Nanobody side chains at the surface of an arrestin-like domain

The target is an arrestin-like N-terminal domain-containing protein from an unclassified Picosynechococcus.

Target sequence: MIDLQLEQSQIALSHTLSGEFTWQPDNPDKEPKSAKVSMAWFTEGRGTRDYQTVVSQSIEPERLLKFRQRPFEFQLAVPYDAPLTYNGHMFRLMWEVEVRIVFPGIFRPKEKVTQIIQVVPH

Starting nanobody, numbered sequentially along the chain: EVQLQASGGGLVQAGGSLRLSCAASRSISSLGAMGWYRQAPGKQRELVASILGPDITNYPDSVKGRFAISRDNAENTVYLQMNSLKPEDTAVYYCNTEDYSGREFWGQGTQVTVSS

Modelled complex:
């Protein structure tokens, strides 16, 4: 189970978003293979969903295990040239922060959480 | 207010191509999404292409891979390149734009007719 907390839900271009997450493993006997916190935008509408990760930070599994049940702090910079949040009739452009932890296995089981954010002009 | 002028429609044989143009009365760099709708007789109007910013595009499955939307900020114009046209693409095509507050602006239609 991942508990994600962002310092703010709205951020301007070129600014840095700070947050933290706490991880309580669903199965404490399984070691993670990889972990990542990322910021992405995506479209919703009548067409194909476009999804673009704009910034991410990989987390070494060893560090994740040291911080289990304790807050893991992170900072993600919003690129200058990223698109703004857009809520229109033709489609929407939305942004999210995702924490993803992947485990070994043929189907690569994972735990993840997402939170919607707003990206605005600076 | 934004005024939109669509042009470039016409008669074309199946498998052919057309390029539609939509000229705007003011800078398109300050607008939100721009797009193209079409409406055939007796059918509901449908979105066939949209663009936000320089390259964030969206298409329904019925035209994906055949239609391409693009914009030219210097000419204040949005284009719809239509390739591999089919008789079912026959419709009146309308360009549309939105601003970030949700107001919509529509052009007059241009007829596209695809013969078999």
């Amino acid at each position: 189970m991942i508990d994600l907390q962002l310092e703010q839900s709205q951020i301007a271009l070129s600014h840095t978003l700070s947050g933290e997450f706490t991880w309580q493993p669903d199965n404490p006997d399984k070691e993670p293979k990889s972990a990542k916190v990322s910021m992405a935008w995506f479209t919703e509408g009548r067409g194909t969903r476009d999804y673009q990760t704009v910034v991410s930070q990989s987390i070494e599994p060893e560090r994740l295990l040291k911080f289990r049940q304790r807050p893991f702090e992170f900072q993600l910079a919003v690129p200058y040239d990223a698109p703004l949040t857009y809520n229109g009739h033709m489609f929407r452009l939305m942004w999210e922060v995702e924490v993803r932890i992947v485990f070994p296995g043929i189907f690569r089981p994972k735990e993840k959480v997402t939170q919607i954010i707003q990206v605005v002009p600076h | 207010e934004v005024q939109l002028q669509a042009s470039g429609g016409g008669l074309v044989q199946a498998g052919g191509s057309l390029r539609l143009s939509c000229a705007a009365s003011r800078s398109i760099s300050s607008l939100g999404a721009m797009g193209w709708y079409r409406q055939a007789p007796g059918k509901q109007r449908e979105l066939v292409a949209s663009i936000l910013g320089p390259d964030i595009t969206n298409y329904p499955d019925s035209v994906k891979g055949r239609f391409a939307i693009s914009r030219d900020n210097a000419e204040n114009t949005v284009y719809l390149q239509m390739n591999s046209l089919k008789p079912e693409d026959t419709a009146v095509y309308y360009c549309n734009t939105e601003d970030y507050s949700g107001r919509e602006f529509w052009g007059q239609g241009t007829q596209v007719t695809v013969s078999s």

All structures and binding changes here come from a model's assessment of each variant's interface, and none is measured.

1. Predicted affinity following Y59D+E98G turns out lower. In the starting template, binder E98 in CDR3 hydrogen-bonds to target Y86 and the backbone of H89 and M90, while CDR2 residue Y59 only grazes target G47 and T48. The model cannot place the candidate reliably. Losing the glutamate's bonds is the likelier cause, though the swaps are not separated, and neither is kept.

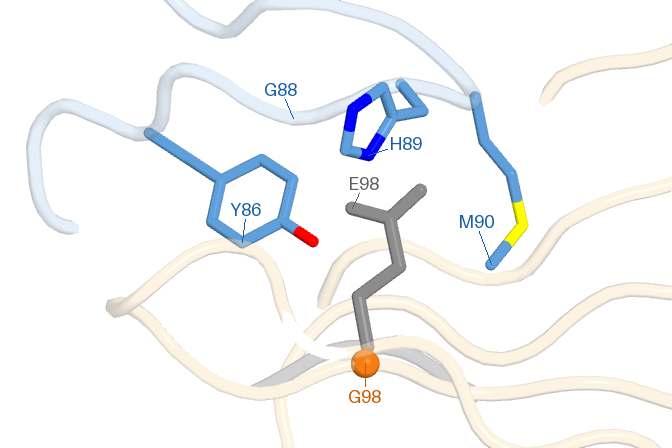
E98G overlaid on the template's pose near target Y86, G88, H89 and M90, with the old side chain gray, the new orange and target residues blue. The close-ups each come from a single predicted structure, whose polar contacts are dashed; some don't hold up in repeat predictions, and the text doesn't count them.

2. From what the model says, S50F+E104H likely diminishes binding. The binder's small CDR2 residue S50 rests against target M90 and F91, and E104 in CDR3 hydrogen-bonds to target H89. No dependable pose emerges. A phenyl ring may be too bulky for the serine's space, or histidine may suit H89 less well than a carboxylate does. The template stands.

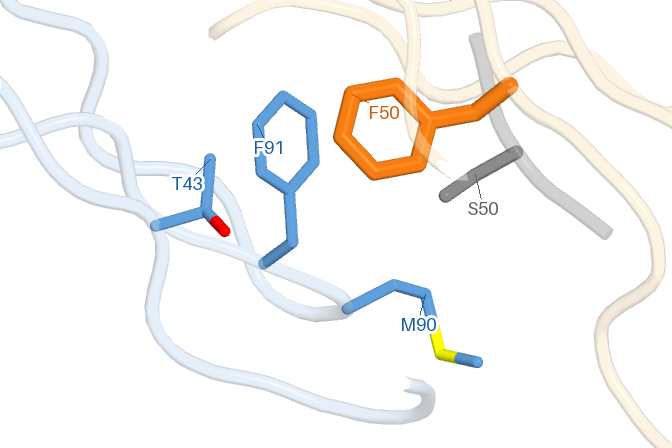
S50F beside target T43, M90 and F91.

3. What I56G does to binding, by prediction, is weaken it. Binder I56 in CDR2 lies on a hydrophobic patch formed by the target's strand residues W41 and L93 and loop residue P83. Glycine has no side chain to cover this patch, which plausibly explains why the candidate finds no settled position. Isoleucine stays.

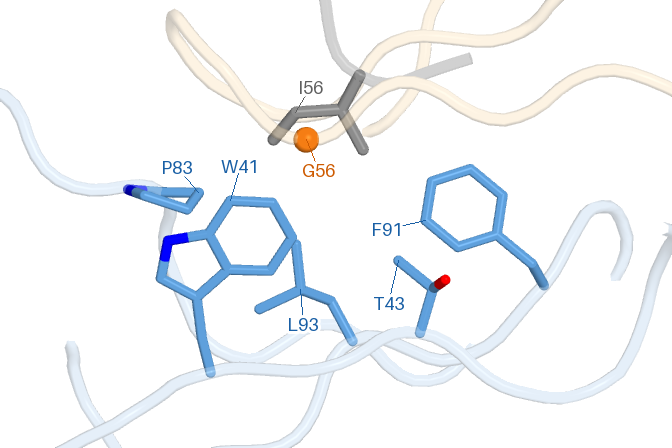
I56G near target W41, P83, F91 and L93.

4. Under G102Y, interaction with the target is predicted to be favoured. The CDR3 glycine has no lasting contact, whereas tyrosine lies along target Y86, N87 and G88 and hydrogen-bonds to the N87 backbone. A broad ring with a polar tip appears well suited to this loop, offering both surface contact and a partner for its main chain. This candidate becomes the template.

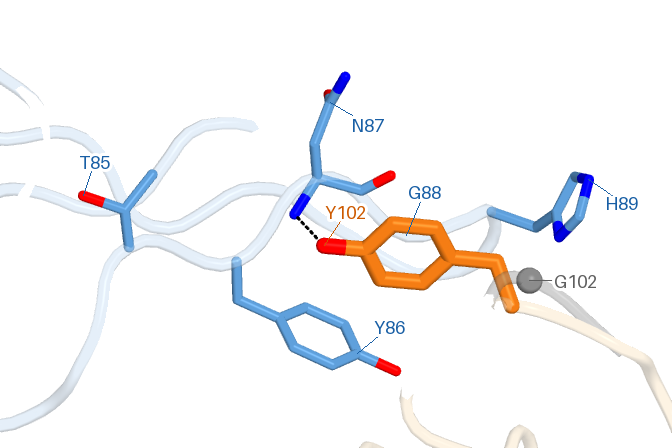
G102Y beside the target loop from T85 to H89.

5. Modeling suggests that, upon I56V+N58Y, the binder loses affinity. Valine keeps the isoleucine's contacts and adds target F91. At CDR2 position 58, tyrosine preserves the asparagine's hydrogen bond to the target R46 backbone but trades contact with F91 for R46 and G47. Elsewhere, binder Y37 leaves target M90, and binder K64 loses its hydrogen bond to target T48. These framework losses may outweigh the new contacts, and the pair is set aside.

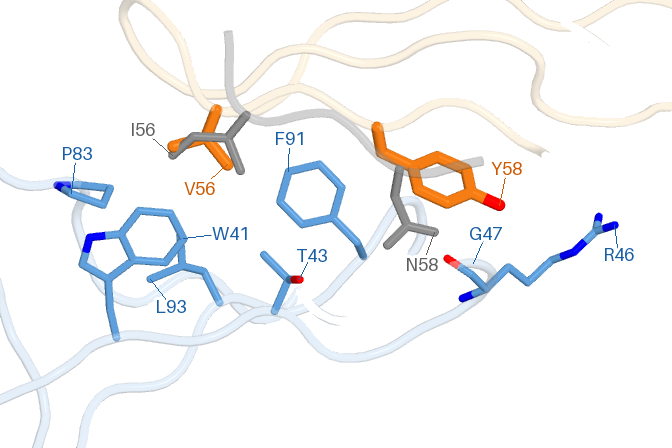
I56V+N58Y with target W41, R46, G47, P83, F91 and L93.

6. Computed affinity following Y100K+Y102G turns out much lower. The candidate gives up two CDR3 rings, Y100 against target Y86 and Y102 along target Y86 to G88, and has no reliable pose. Undoing G102Y probably accounts for part of the loss, while the lysine's share is unknown. The template is unchanged.

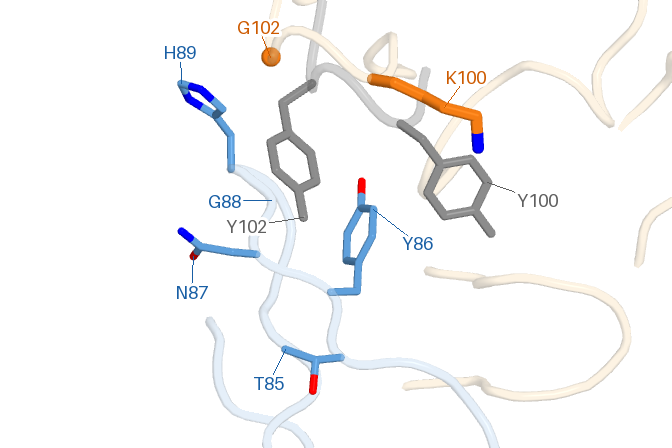
Y100K+Y102G near target residues T85 to H89.

7. According to the model, G35D+L52I likely diminishes binding sharply. Binder G35 in CDR1 sits just at the edge of target M90, and L52 in CDR2 nestles among target Y86, F91 and L93. The candidate cannot be positioned with confidence. Aspartate would put a charge beside a nonpolar side chain, and isoleucine's earlier branch could spoil the leucine's fit. Either may be responsible, and both are dropped.

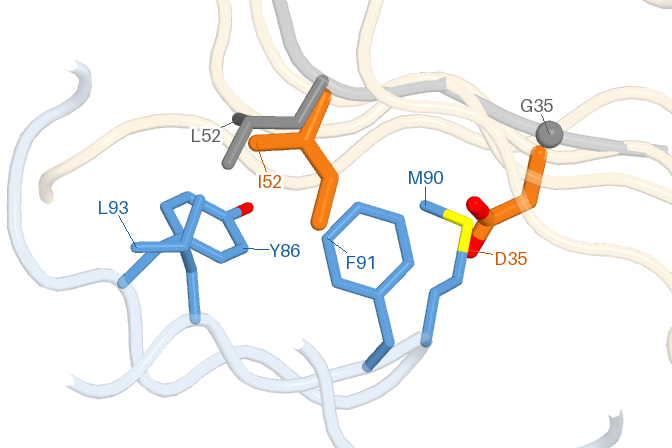
G35D+L52I superimposed on the template's pose, with target Y86, M90, F91 and L93.

8. What I51L+N96D does to predicted binding is leave it about as is. CDR2 position 51 only brushes target F91 with either side chain, while aspartate at CDR3 position 96 makes fuller contact with target M90 than asparagine does. Binder N58 gains a hydrogen bond to the target T48 backbone, but binder S50 loses its packing on M90 and E104 its bond to target H89. Gains and losses seem to cancel, so the template remains.

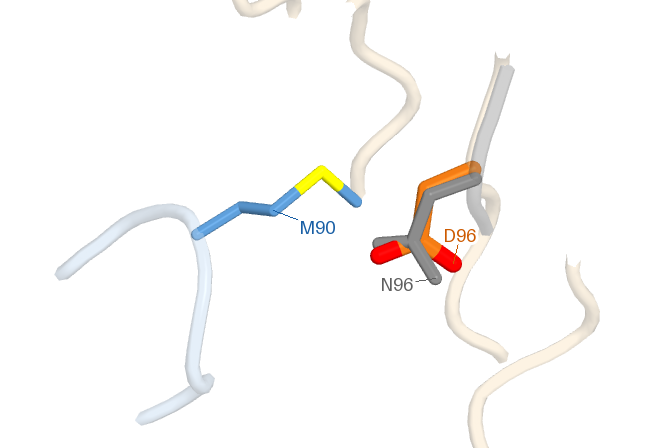
N96D next to target M90.

9. Under E98K, interaction with the target is expected to be strongly disfavoured, and no credible pose is found. The binder's glutamate accepts hydrogen bonds from the target's H89 and M90 backbone and also bonds to Y86. Lysine reverses the charge and offers a donor where the loop apparently needs an acceptor. This lone swap shows that the position matters in its own right, and E98 is retained.

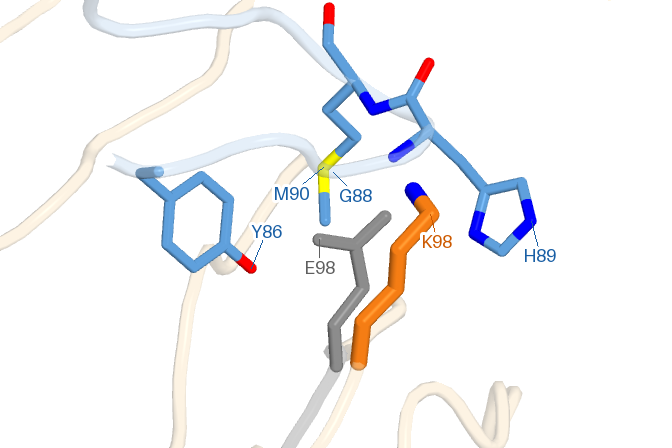
E98K laid over the template's pose, with target Y86, G88, H89 and M90.

10. Modeling suggests that, upon G35M+Y102H, the binder loses much of its affinity. Methionine adds bulk where glycine barely meets target M90, and histidine shortens the ring that lies along target Y86 to G88 and bonds to the N87 backbone. With no trustworthy pose, crowding and lost reach are both possible explanations. Neither swap goes forward.

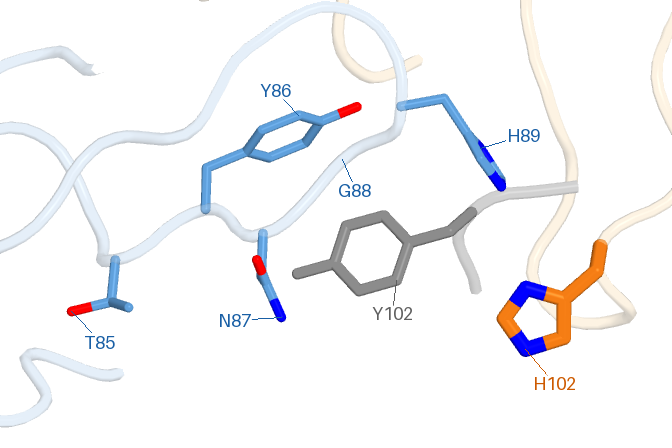
Y102H overlaid on the template's pose beside target T85 to H89.

11. Predicted affinity following Y102L turns out lower. Leucine still touches target N87, but gives up the tyrosine's contacts with Y86 and G88 and its hydrogen bond to the N87 backbone. Binder N58 also slips off target F91. Hydrophobic bulk alone seems a poor substitute for a flat ring bearing a hydroxyl, so tyrosine stays.

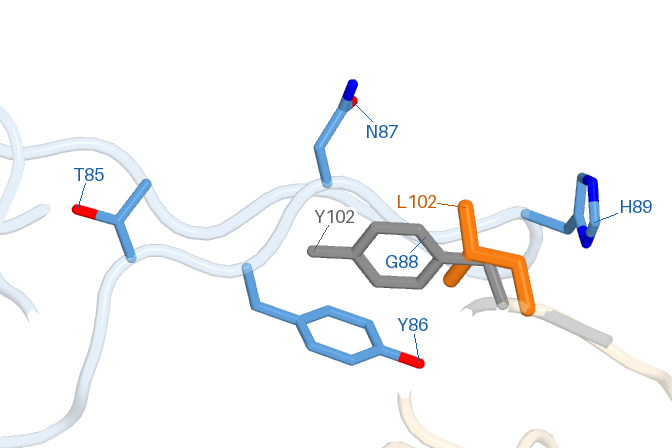
Y102L along target residues T85 to H89.

12. From what the model says, I56L+E98W likely diminishes binding greatly. Leucine reshapes the binder's contact with target W41, P83 and L93, while tryptophan replaces the carboxylate bonded to target Y86, H89 and M90. The candidate's placement is uncertain. As with glycine and lysine at position 98, losing the acceptor is a reasonable explanation, although the leucine's effect cannot be separated. The template holds.

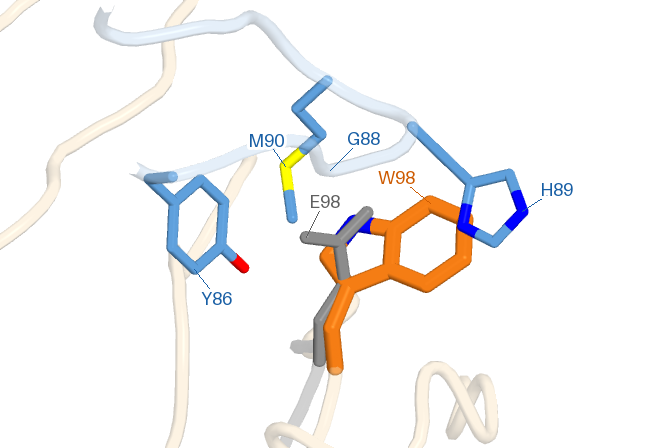
E98W superimposed on the template's pose near target Y86, G88, H89 and M90.

13. What G35E does to binding in the model is weaken it severely. Glycine makes only glancing contact with target M90, yet replacing it is enough to leave the binder without a reliable pose. Since the candidates carrying aspartate and uncharged methionine here also fare badly, lack of room is a simpler explanation than charge alone. G35 is kept.

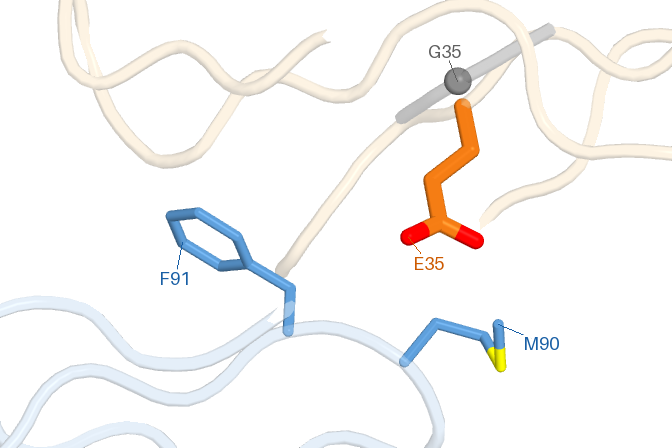
G35E beside target M90 and F91.

14. Under S50G+N96S, interaction with the target is predicted to be favoured. Both binder side chains shrink. Position 50 goes from packing against target M90 and F91 to skimming them, position 96 still only brushes M90, and binder E104 loses its hydrogen bond to target H89. The contacts do not explain the gain, though extra room around M90 may help. The pair enters the template.

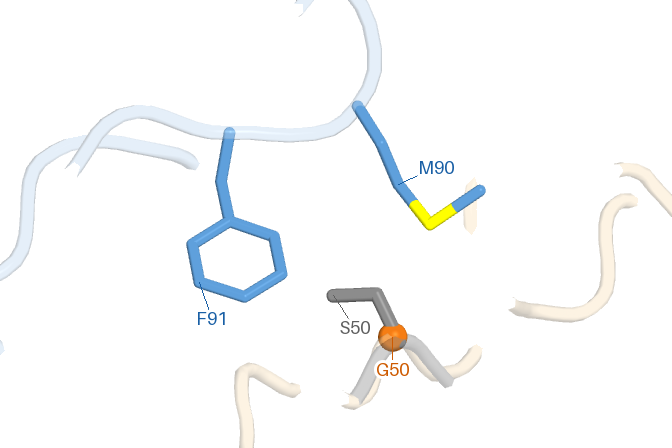
S50G near target M90 and F91.

15. Modeling suggests that, upon G35K+I51V, the binder loses a great deal of affinity. The original residues make only slight contact, G35 with target M90 and I51 with target F91, and the candidate has no convincing pose. Valine is a modest trim, whereas lysine again places a side chain at position 35, making it the likelier cause. Neither is adopted.

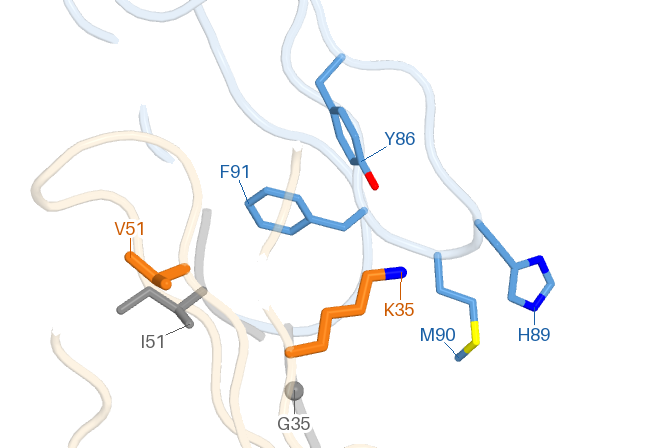
G35K+I51V with target Y86, H89, M90 and F91.

16. Computed affinity following N58M+Y100G turns out higher. In this template, binder N58 packs against target F91. Methionine keeps that contact and extends across target T43 and E44 at the end of a strand, reaching G45 and G47 in the following loop. Glycine at 100 gives up the tyrosine's contact with target Y86. The flexible methionine's wider coverage plausibly drives the gain, but the swaps are only tested together, and both join the template.

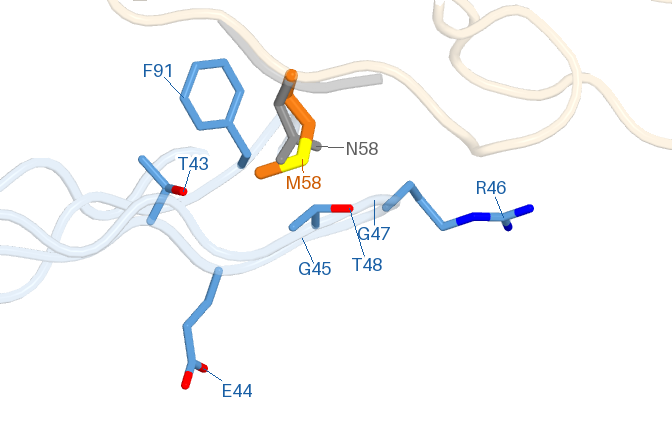
N58M with target residues T43 to T48 and F91.

17. By the model's account, G32N+S96G likely diminishes binding substantially. CDR1 position 32 grazes target Y86 before and after, as position 96 does target M90. Elsewhere, binder M58 loses target G47, and the backbone of binder Y102 loses a hydrogen bond to target H89. The local contacts do not explain so large a fall, but exchanging glycines may alter the shape of the binder's loops. The template is retained.

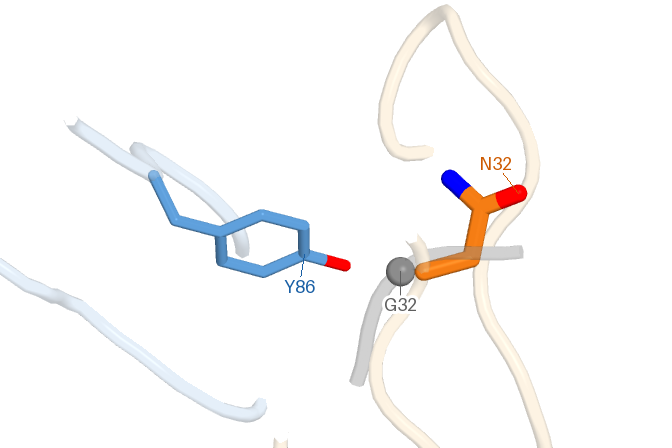
G32N next to target Y86.

18. What L52T does to predicted binding is weaken it greatly. The binder's leucine spans target Y86, F91 and L93, whereas the shorter, more polar threonine reaches only F91. This hydrophobic cluster appears to need leucine's reach and shape, a reading consistent with the earlier candidate carrying isoleucine here. Leucine stays.

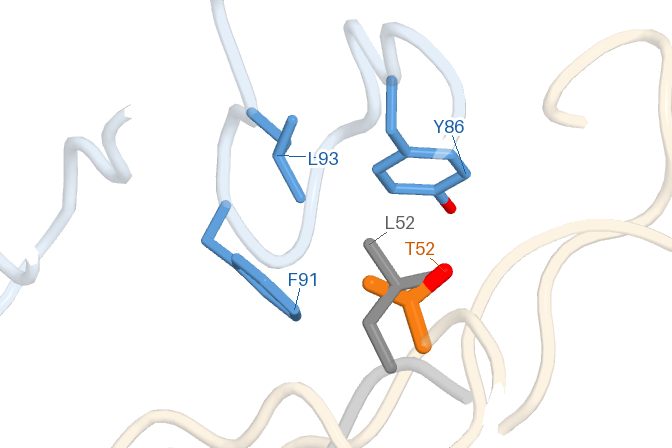
L52T among target Y86, F91 and L93.

The best design is candidate 16, which carries S50G+N58M+N96S+Y100G+G102Y. It is predicted to bind far better than the starting nanobody, with moderate confidence in the modelled interface.

Final sequence: EVQLQASGGGLVQAGGSLRLSCAASRSISSLGAMGWYRQAPGKQRELVAGILGPDITMYPDSVKGRFAISRDNAENTVYLQMNSLKPEDTAVYYCSTEDGSYREFWGQGTQVTVSS

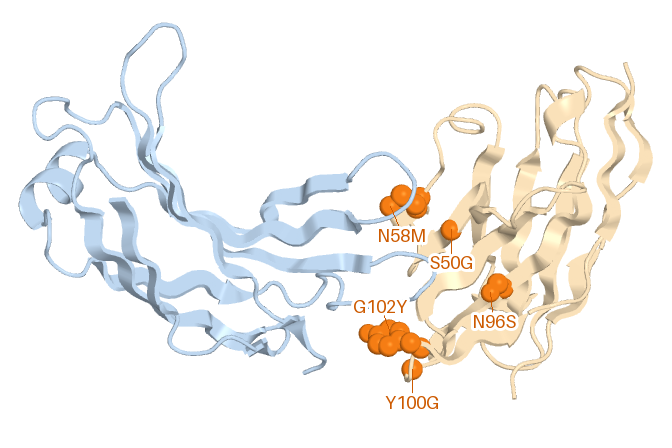
The whole final complex, with the target pale blue, the binder pale orange and side chains that differ from the start shown as orange spheres.

The predictions favor a binder that grips the target's Y86 to F91 loop and covers the neighbouring hydrophobic strand residues. On the loop, they call for a hydrogen-bond acceptor at binder position 98, supplied by glutamate, and a tyrosine at 102 that lies along the chain and bonds to its backbone. In CDR2, they favor leucine at 52 against target Y86, F91 and L93, and isoleucine at 56 against W41, P83 and L93. A flexible methionine at 58 also appears useful, while the ring at 100 is dispensable in its company. Binder A33, Y37, L47 and K64 provide further contacts but are never varied.

Around target M90, the predictions favor leaving space, with glycine at binder position 35 and, as a pair, glycine at 50 and serine at 96. The changes to avoid are adding a side chain at 35, removing or reversing the charge at 98, shrinking the hydrophobic residues at 52 and 56, and replacing the tyrosine at 102.